The starting design is an 87-residue helical minibinder directed at the sulfur carrier subunit of molybdopterin synthase. As modelled, it has no well-defined way of sitting on that target. Every structure and every effect on binding described here is computed rather than measured.

Target sequence: MSATVKIPTPLRKLTNNETSVDAVGKTIEQIVESLDSTYPGMRERLIDDNGDLRHFVNIYLNGEDIRYIDGLKSTVSDNDELSIVPAVAGGLS

Starting binder sequence: PINFVKLVEEIADENPKDDAAQELVLLAGLGKEKYDEGSGSPAEMMLIARRLRVLFSKVMKKFMGSSDAEVEKDFKIFMRQLLGLDQ

In silico complex, binder last:
Amino acid sequence: MSATVKIPTPLRKLTNNETSVDAVGKTIEQIVESLDSTYPGMRERLIDDNGDLRHFVNIYLNGEDIRYIDGLKSTVSDNDELSIVPAVAGGLS
Amino acid sequence: PINFVKLVEEIADENPKDDAAQELVLLAGLGKEKYDEGSGSPAEMMLIARRLRVLFSKVMKKFMGSSDAEVEKDFKIFMRQLLGLDQ
Repeated sequence: MSATVKIPTPLRKLTNNETSVDAVGKTIEQIVESLDSTYPGMRERLIDDNGDLRHFVNIYLNGEDIRYIDGLKSTVSDNDELSIVPAVAGGLS
Repeated sequence: PINFVKLVEEIADENPKDDAAQELVLLAGLGKEKYDEGSGSPAEMMLIARRLRVLFSKVMKKFMGSSDAEVEKDFKIFMRQLLGLDQ
């Protein structure tokens, strides 16, 4: 499965200033592993030491927050669009 | 003069496991984007700024040994630099 991943500005130094990149995987977690394989350090910026998505990072799959789907196990289809977006602490951190 | 935007980015780059430094850089980027696009509501921008202040304080105290008074002064400078208001 090939998806387009939108990269937030602070992480673009890892992607050689690309605003969008392609990644492969059947789940969000596999997409993150694909990103890290191509751009070393990417997984560490998104995933904590427990293997969970960092609380200040959101990932949207076709506009839907993956925490309301199946988290890192959410299924990715061909031509899906992911967005990595910093979380705003609107009453929650 | 110190460029606090660059300084916090360098701290985050050197300390990938420090949650406050990582969150600070990501949230600063989001706040800058929303400011430039005019896409953040006043309430949303206030919440972003309040969280940025908390994170900036933690990072500067931990990595630069800053006092409370220095953080108060330097955060105002950081915000102006971030939003391009000193240019």

Each mutant is built from, and compared with, the best design so far, called the template.

## Mutant 1: I48W

I48W puts a large aromatic side chain in the binder's third helix, where I48 has no assignable contacts. The predicted outcome is a loss of binding to the target. The mutant also lacks a reliable pose, so contacts cannot explain the loss, and the starting design remains the template.

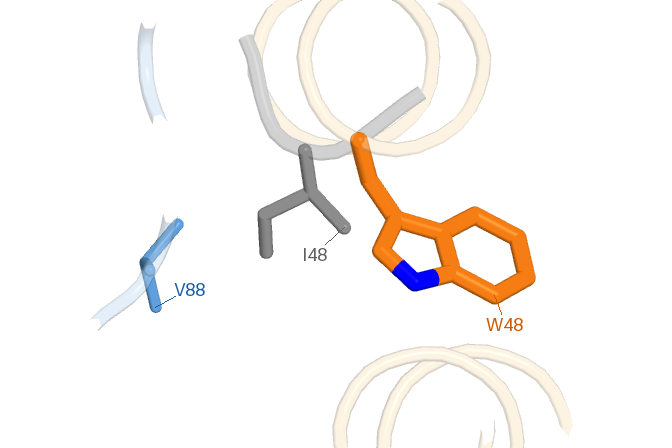
I48W near target V88, with the old side chain in gray, the new one in orange and the target residue in blue. These views use one predicted model apiece and draw its polar contacts as dashes; a bond that most other predictions lack is treated as absent in the text.

## Mutant 2: D13A and D19A

D13A and D19A remove negative charges from the binder's first and second helices, neither with a known partner. Predicted binding, given these changes, drops. The placement stays uncertain, and the effects of the two alanines cannot be separated.

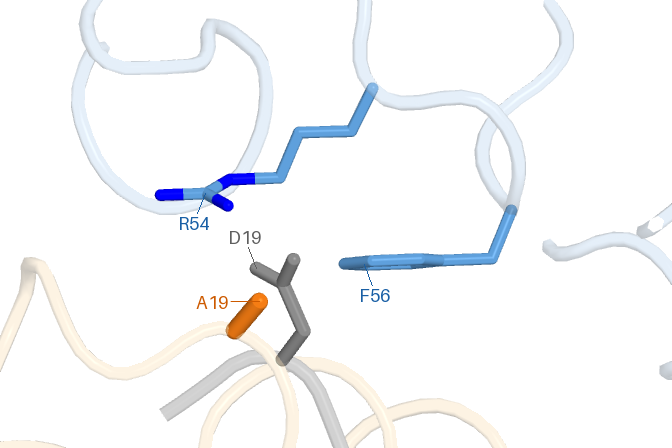
D19A with target R54 and F56.

## Mutant 3: L30I and E44F

L30I reshapes a hydrophobic side chain in the unplaced binder's second helix, while E44F swaps an acid for an aromatic ring in its third. As far as binding the target goes, the pair is predicted to be detrimental. No clear interface emerges to suggest why.

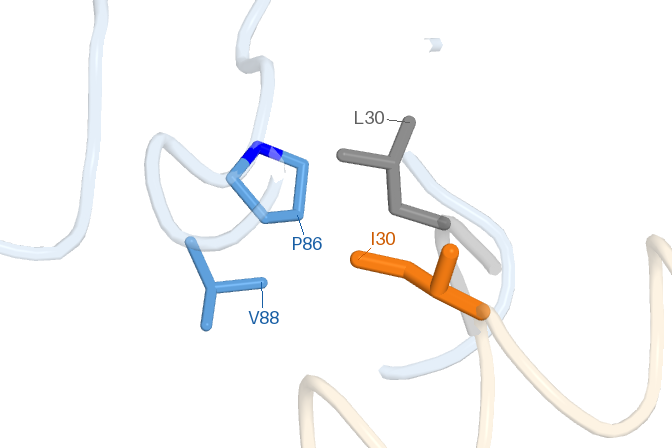
L30I with target P86 and V88.

## Mutant 4: D13E and E33G

D13E lengthens an acid in the binder's first helix, and E33G removes a side chain from the second. Neither old residue has defined contacts. The computed outcome is a loss of binding, again without a settled pose. Glycine may destabilize the helix, but that change is not tested alone.

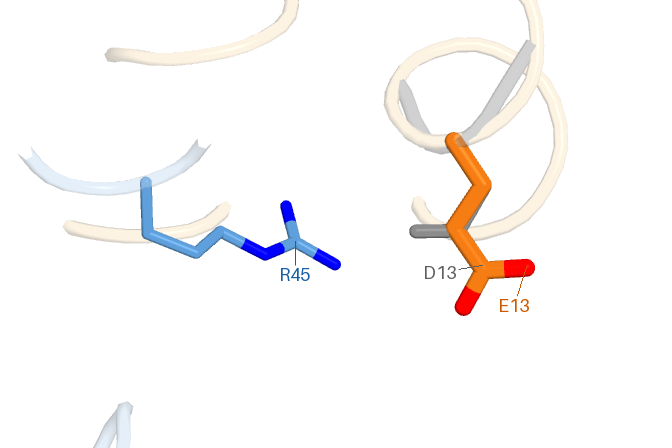
D13E near target R45, with the old binder laid onto the new pose.

## Mutant 5: P16I

P16I replaces a proline, with no established contacts, in the loop between the binder's first two helices. Predicted binding, given this change, rises sharply.

The binder now takes a definite position. I16 rests against target E44 and R45, and its backbone hydrogen bonds to target R54. Proline restricts backbone geometry, so replacing it plausibly lets the loop adapt to the target, while isoleucine covers the nonpolar stems of the charged side chains. This mutant becomes the template.

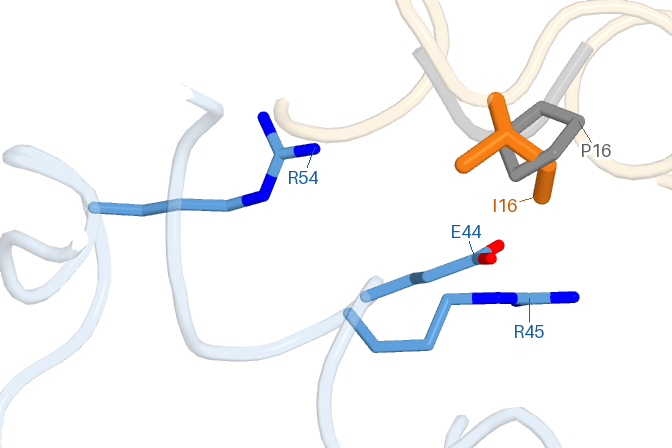
P16I with target E44, R45 and R54.

## Mutant 6: N3D

N3D adds a negative charge near the binder's N terminus, where N3 makes no lasting contact with the target. For binding, the change is predicted to be detrimental. D3 also stays off the target, and although binder E33 gains a hydrogen bond to target T9, the contacts do not explain the decline.

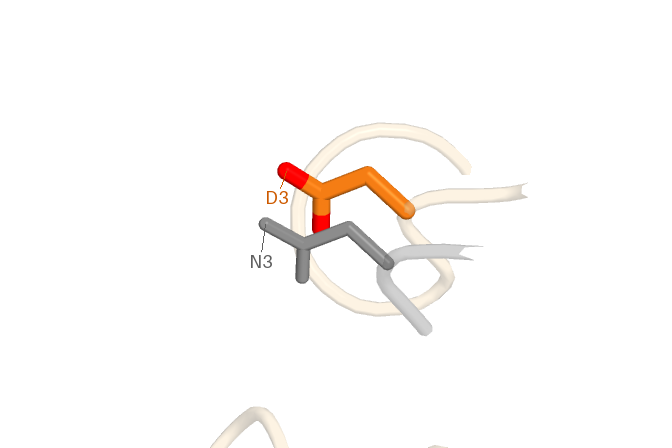
N3D, with no target residue close enough to draw.

## Mutant 7: L26A

L26A trims a leucine in the binder's second helix that nestles among target P10, L11, F56 and P86. The predicted outcome is a large loss of binding. The binder no longer holds a defined position, suggesting that leucine's fit in this hydrophobic patch anchors the interface.

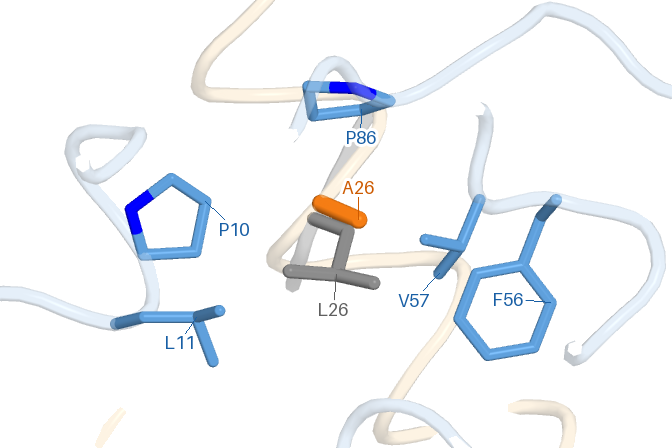
L26A with target P10, L11, F56, V57 and P86.

## Mutant 8: D13W

D13W replaces the binder's first-helix aspartate, which forms salt bridges with target K13 and R45. Computed binding, given this change, drops steeply, and the pose becomes uncertain. A bulky, neutral ring is probably a poor substitute for an acid beside these positive charges.

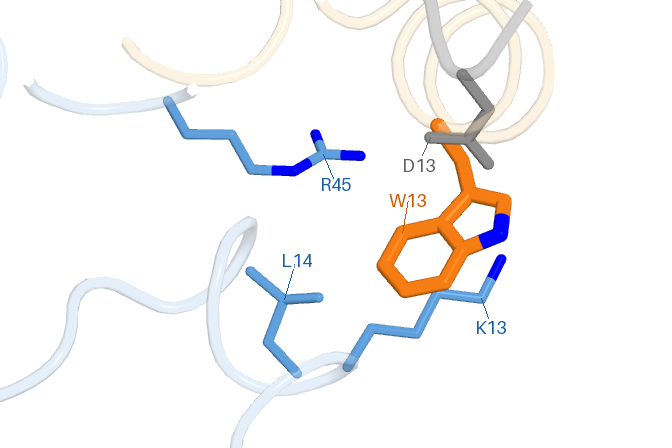
D13W with target K13, L14 and R45.

## Mutant 9: E23K

E23K reverses the charge of a second-helix binder residue that lies against target F56. As far as binding goes, the change is predicted to be strongly detrimental. No reliable pose remains. An added positive charge may be unwelcome near the target's basic residues, though E23 has no salt bridge to support that explanation.

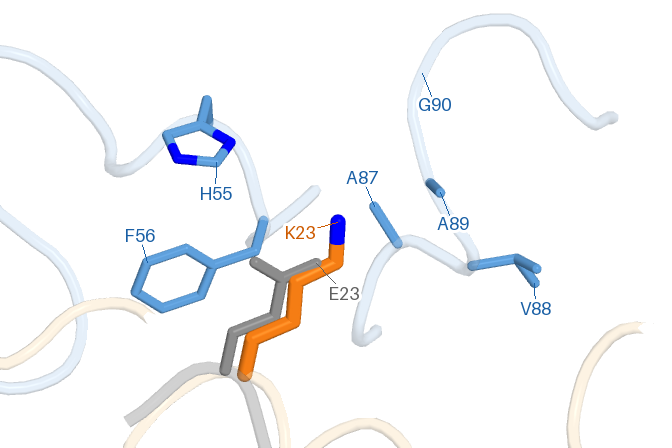
E23K with target H55, F56, A87, V88, A89 and G90.

## Mutant 10: K17Y

K17Y changes a binder loop lysine that forms a salt bridge with target D49. The modelled outcome is a large loss of binding, and the binder's placement becomes unclear. Tyrosine cannot reproduce the charge pair, which likely helps hold the loop in place.

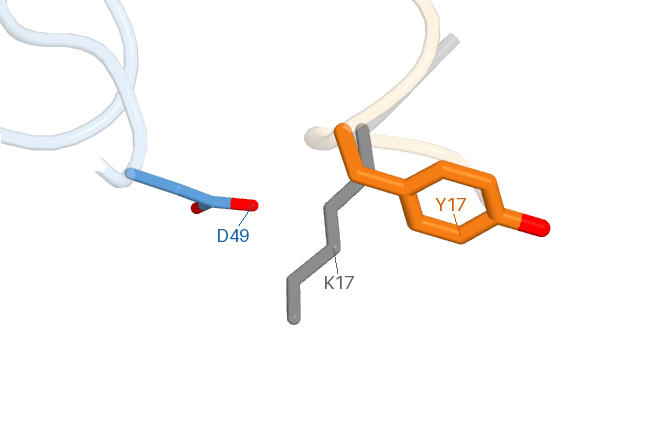
K17Y with target D49.

## Mutant 11: D13E and D19A

D13E lengthens the binder acid paired with target K13 and R45. D19A removes another that forms a salt bridge with target R54 and touches target F56. Predicted binding, given both changes, drops sharply, leaving no dependable pose. Losing the R54 pairing is a plausible cause, but the longer acid may also contribute.

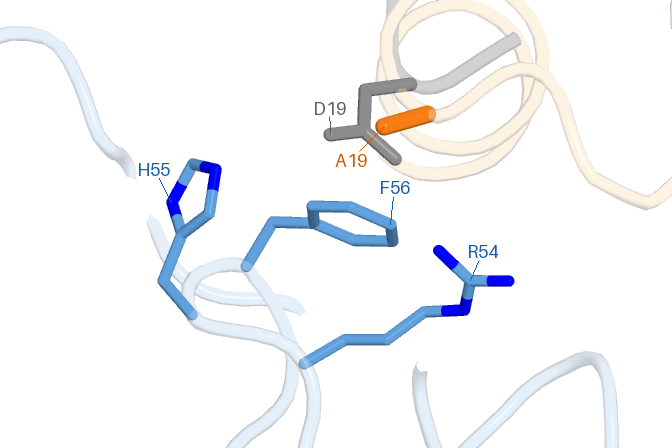
D19A with target R54, H55 and F56.

## Mutant 12: Q22Y and G29F

Q22Y and G29F add aromatic rings to the binder's second helix, where Q22 contacts target F56 and G29 only grazes target P10. As far as binding the target goes, the pair is predicted to be highly beneficial.

Y22 lies against target L11, R45, R54 and F56 and hydrogen bonds to the R45 backbone. F29 covers target T9 and P10, and binder V25 now reaches P10 too. Binder D13 loses its salt bridge to target R45, and binder L26 its contact with target L11. The broader packing probably outweighs these losses, although this mutant cannot divide the credit between the rings. Both changes join P16I in the template.

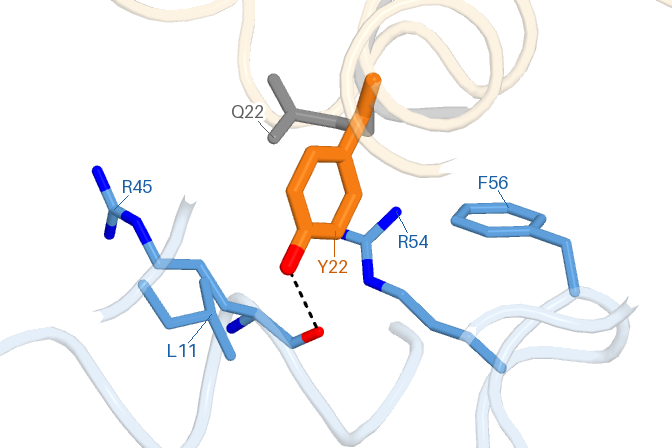
Q22Y with target L11, R45, R54 and F56.

## Mutant 13: L26F

L26F enlarges the binder leucine now touching target P10, F56 and P86. The predicted outcome is a large loss of binding.

F26 keeps those neighbors and adds target L11 and V57. Binder Y22 gains a hydrogen bond to target R45 but leaves L11, while binder K17 and D19 lose packing against target D49 and F56, respectively. The ring seems to make room for itself at the expense of the surrounding interface.

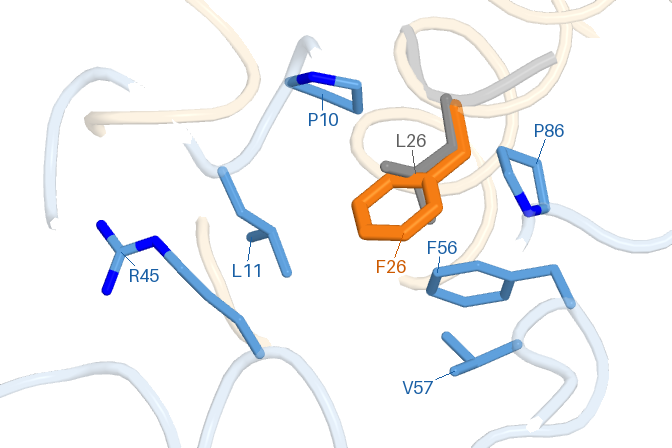
L26F with target P10, L11, R45, F56, V57 and P86.

## Mutant 14: Y22Q and M64K

Y22Q removes the binder ring that contacts target L11, R45, R54 and F56, and M64K alters a third-helix residue with no persistent target contact. Computed binding, given these changes, drops greatly.

Q22 touches only target F56, and the return of the binder's D13 salt bridge to target R45 and L26 contact with target L11 does not compensate. Since K64 also stays off the target, losing tyrosine is the likelier cause, though an effect of M64K on the fold cannot be excluded.

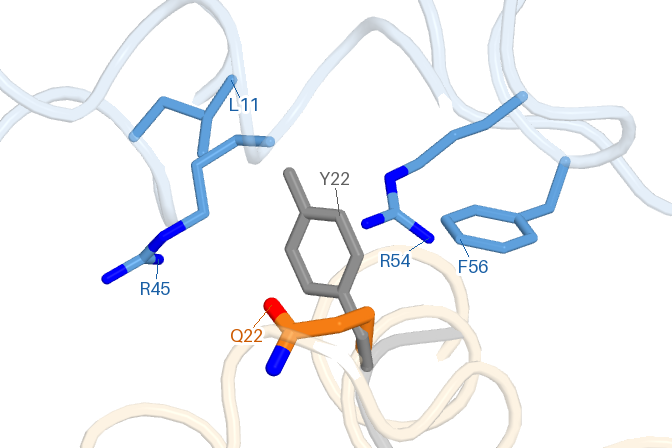
Y22Q with target L11, R45, R54 and F56.

## Mutant 15: L26W and E44D

L26W places tryptophan where the binder meets target P10, F56 and P86. E44D shortens a third-helix binder acid that just brushes target V88. For binding, the pair is predicted to be strongly detrimental.

W26 additionally reaches target P8, L11, L46, V57, I84 and V85, while D44 has no stable contact. Binder D19 and E33 gain contacts with target H55 and T9, respectively. However, binder I16 leaves target R45, and binder Y22 loses both target L11 and its hydrogen bond to the R45 backbone. E44D may contribute, but the resemblance to L26F suggests that extra bulk displaces more valuable interactions.

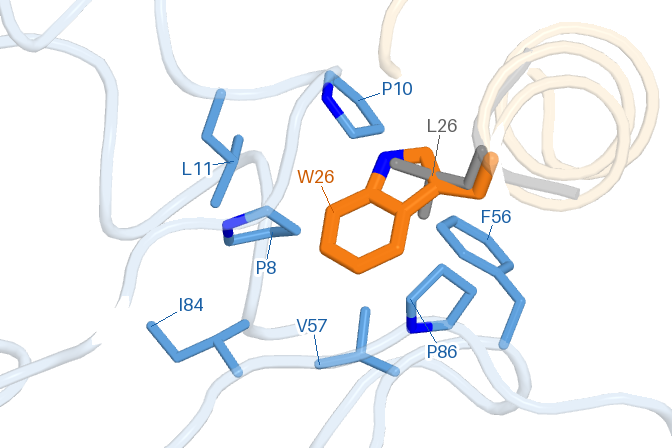
L26W with target P8, P10, L11, F56, V57, I84 and P86.

## Mutant 16: L30Y

L30Y replaces a leucine in the binder's second helix that rests on target P86. The predicted outcome is a gain in binding.

Y30 spans target V85, P86 and V88. Binder L26 picks up target P8 and binder L27 picks up target P86, while binder K17 loses packing against target D49 but keeps the salt bridge. This nonpolar stretch apparently has room for a broad ring. L30Y is carried into the template.

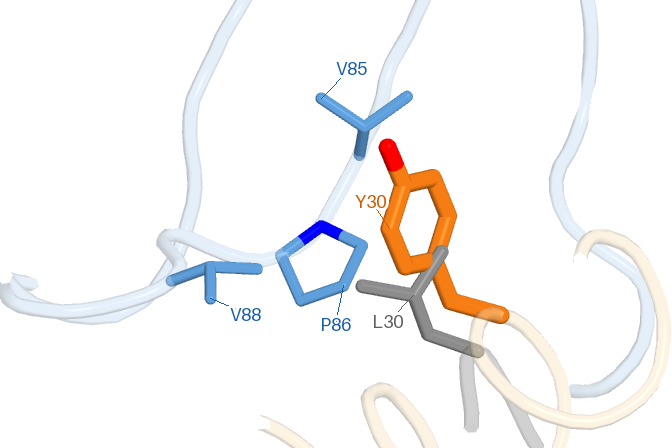
L30Y with target V85, P86 and V88.

## Mutant 17: V25M

V25M lengthens a second-helix binder residue that touches target P10. Predicted binding, given this change, stays about level. M25 still touches only P10, so the added length seems to offer little, and the template keeps valine.

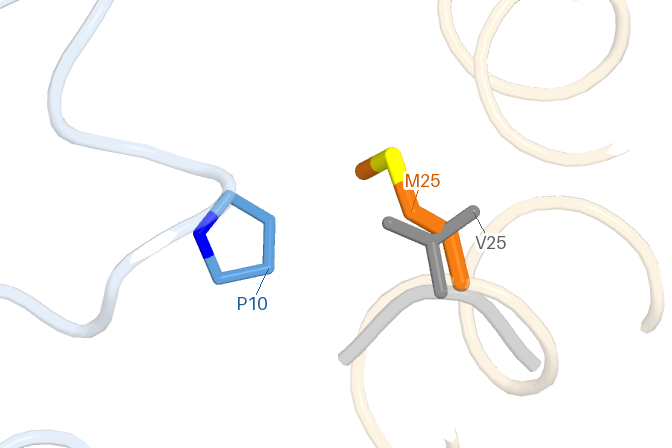
V25M with target P10.

## The final design and the target's preferences

The best design overall is mutant 16, carrying P16I, Q22Y, G29F and L30Y. It has a well-defined modelled interface and is predicted to bind far better than the starting design.

Final binder sequence: PINFVKLVEEIADENIKDDAAYELVLLAFYGKEKYDEGSGSPAEMMLIARRLRVLFSKVMKKFMGSSDAEVEKDFKIFMRQLLGLDQ

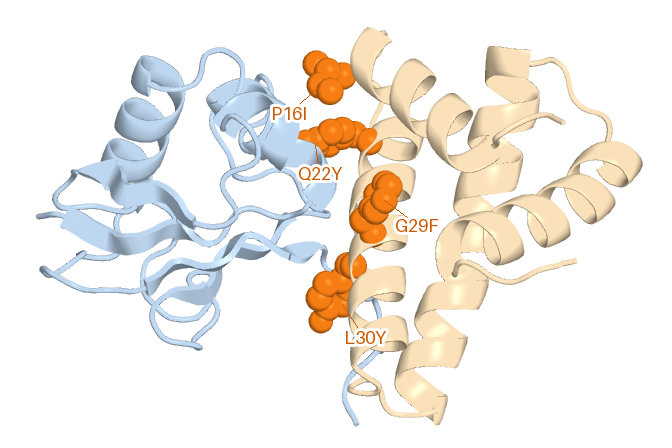
The final complex, with the target in pale blue, the binder in pale orange and the side chains that differ from the start as orange spheres.

The predictions favor a binder whose second helix lays a hydrophobic face across target P10, L11, F56 and P86. At binder position 26, leucine outperforms both smaller and larger replacements. Aromatic rings fit around it: Y22 against target L11, R45 and F56, and Y30 along target V85, P86 and V88. Binder F29 covers target T9 and P10, though its separate contribution is untested. The hydrogen bond from Y22 to the target backbone is absent from the final model, so packing may be that ring's main contribution.

Around this core, the predictions favor isoleucine over proline at binder position 16, together with complementary charges: binder D13 with target K13, binder K17 with target D49, and binder D19 with target R54. They argue against removing those charges, putting lysine at binder position 23, or enlarging a side chain when its new contacts cost its neighbors theirs.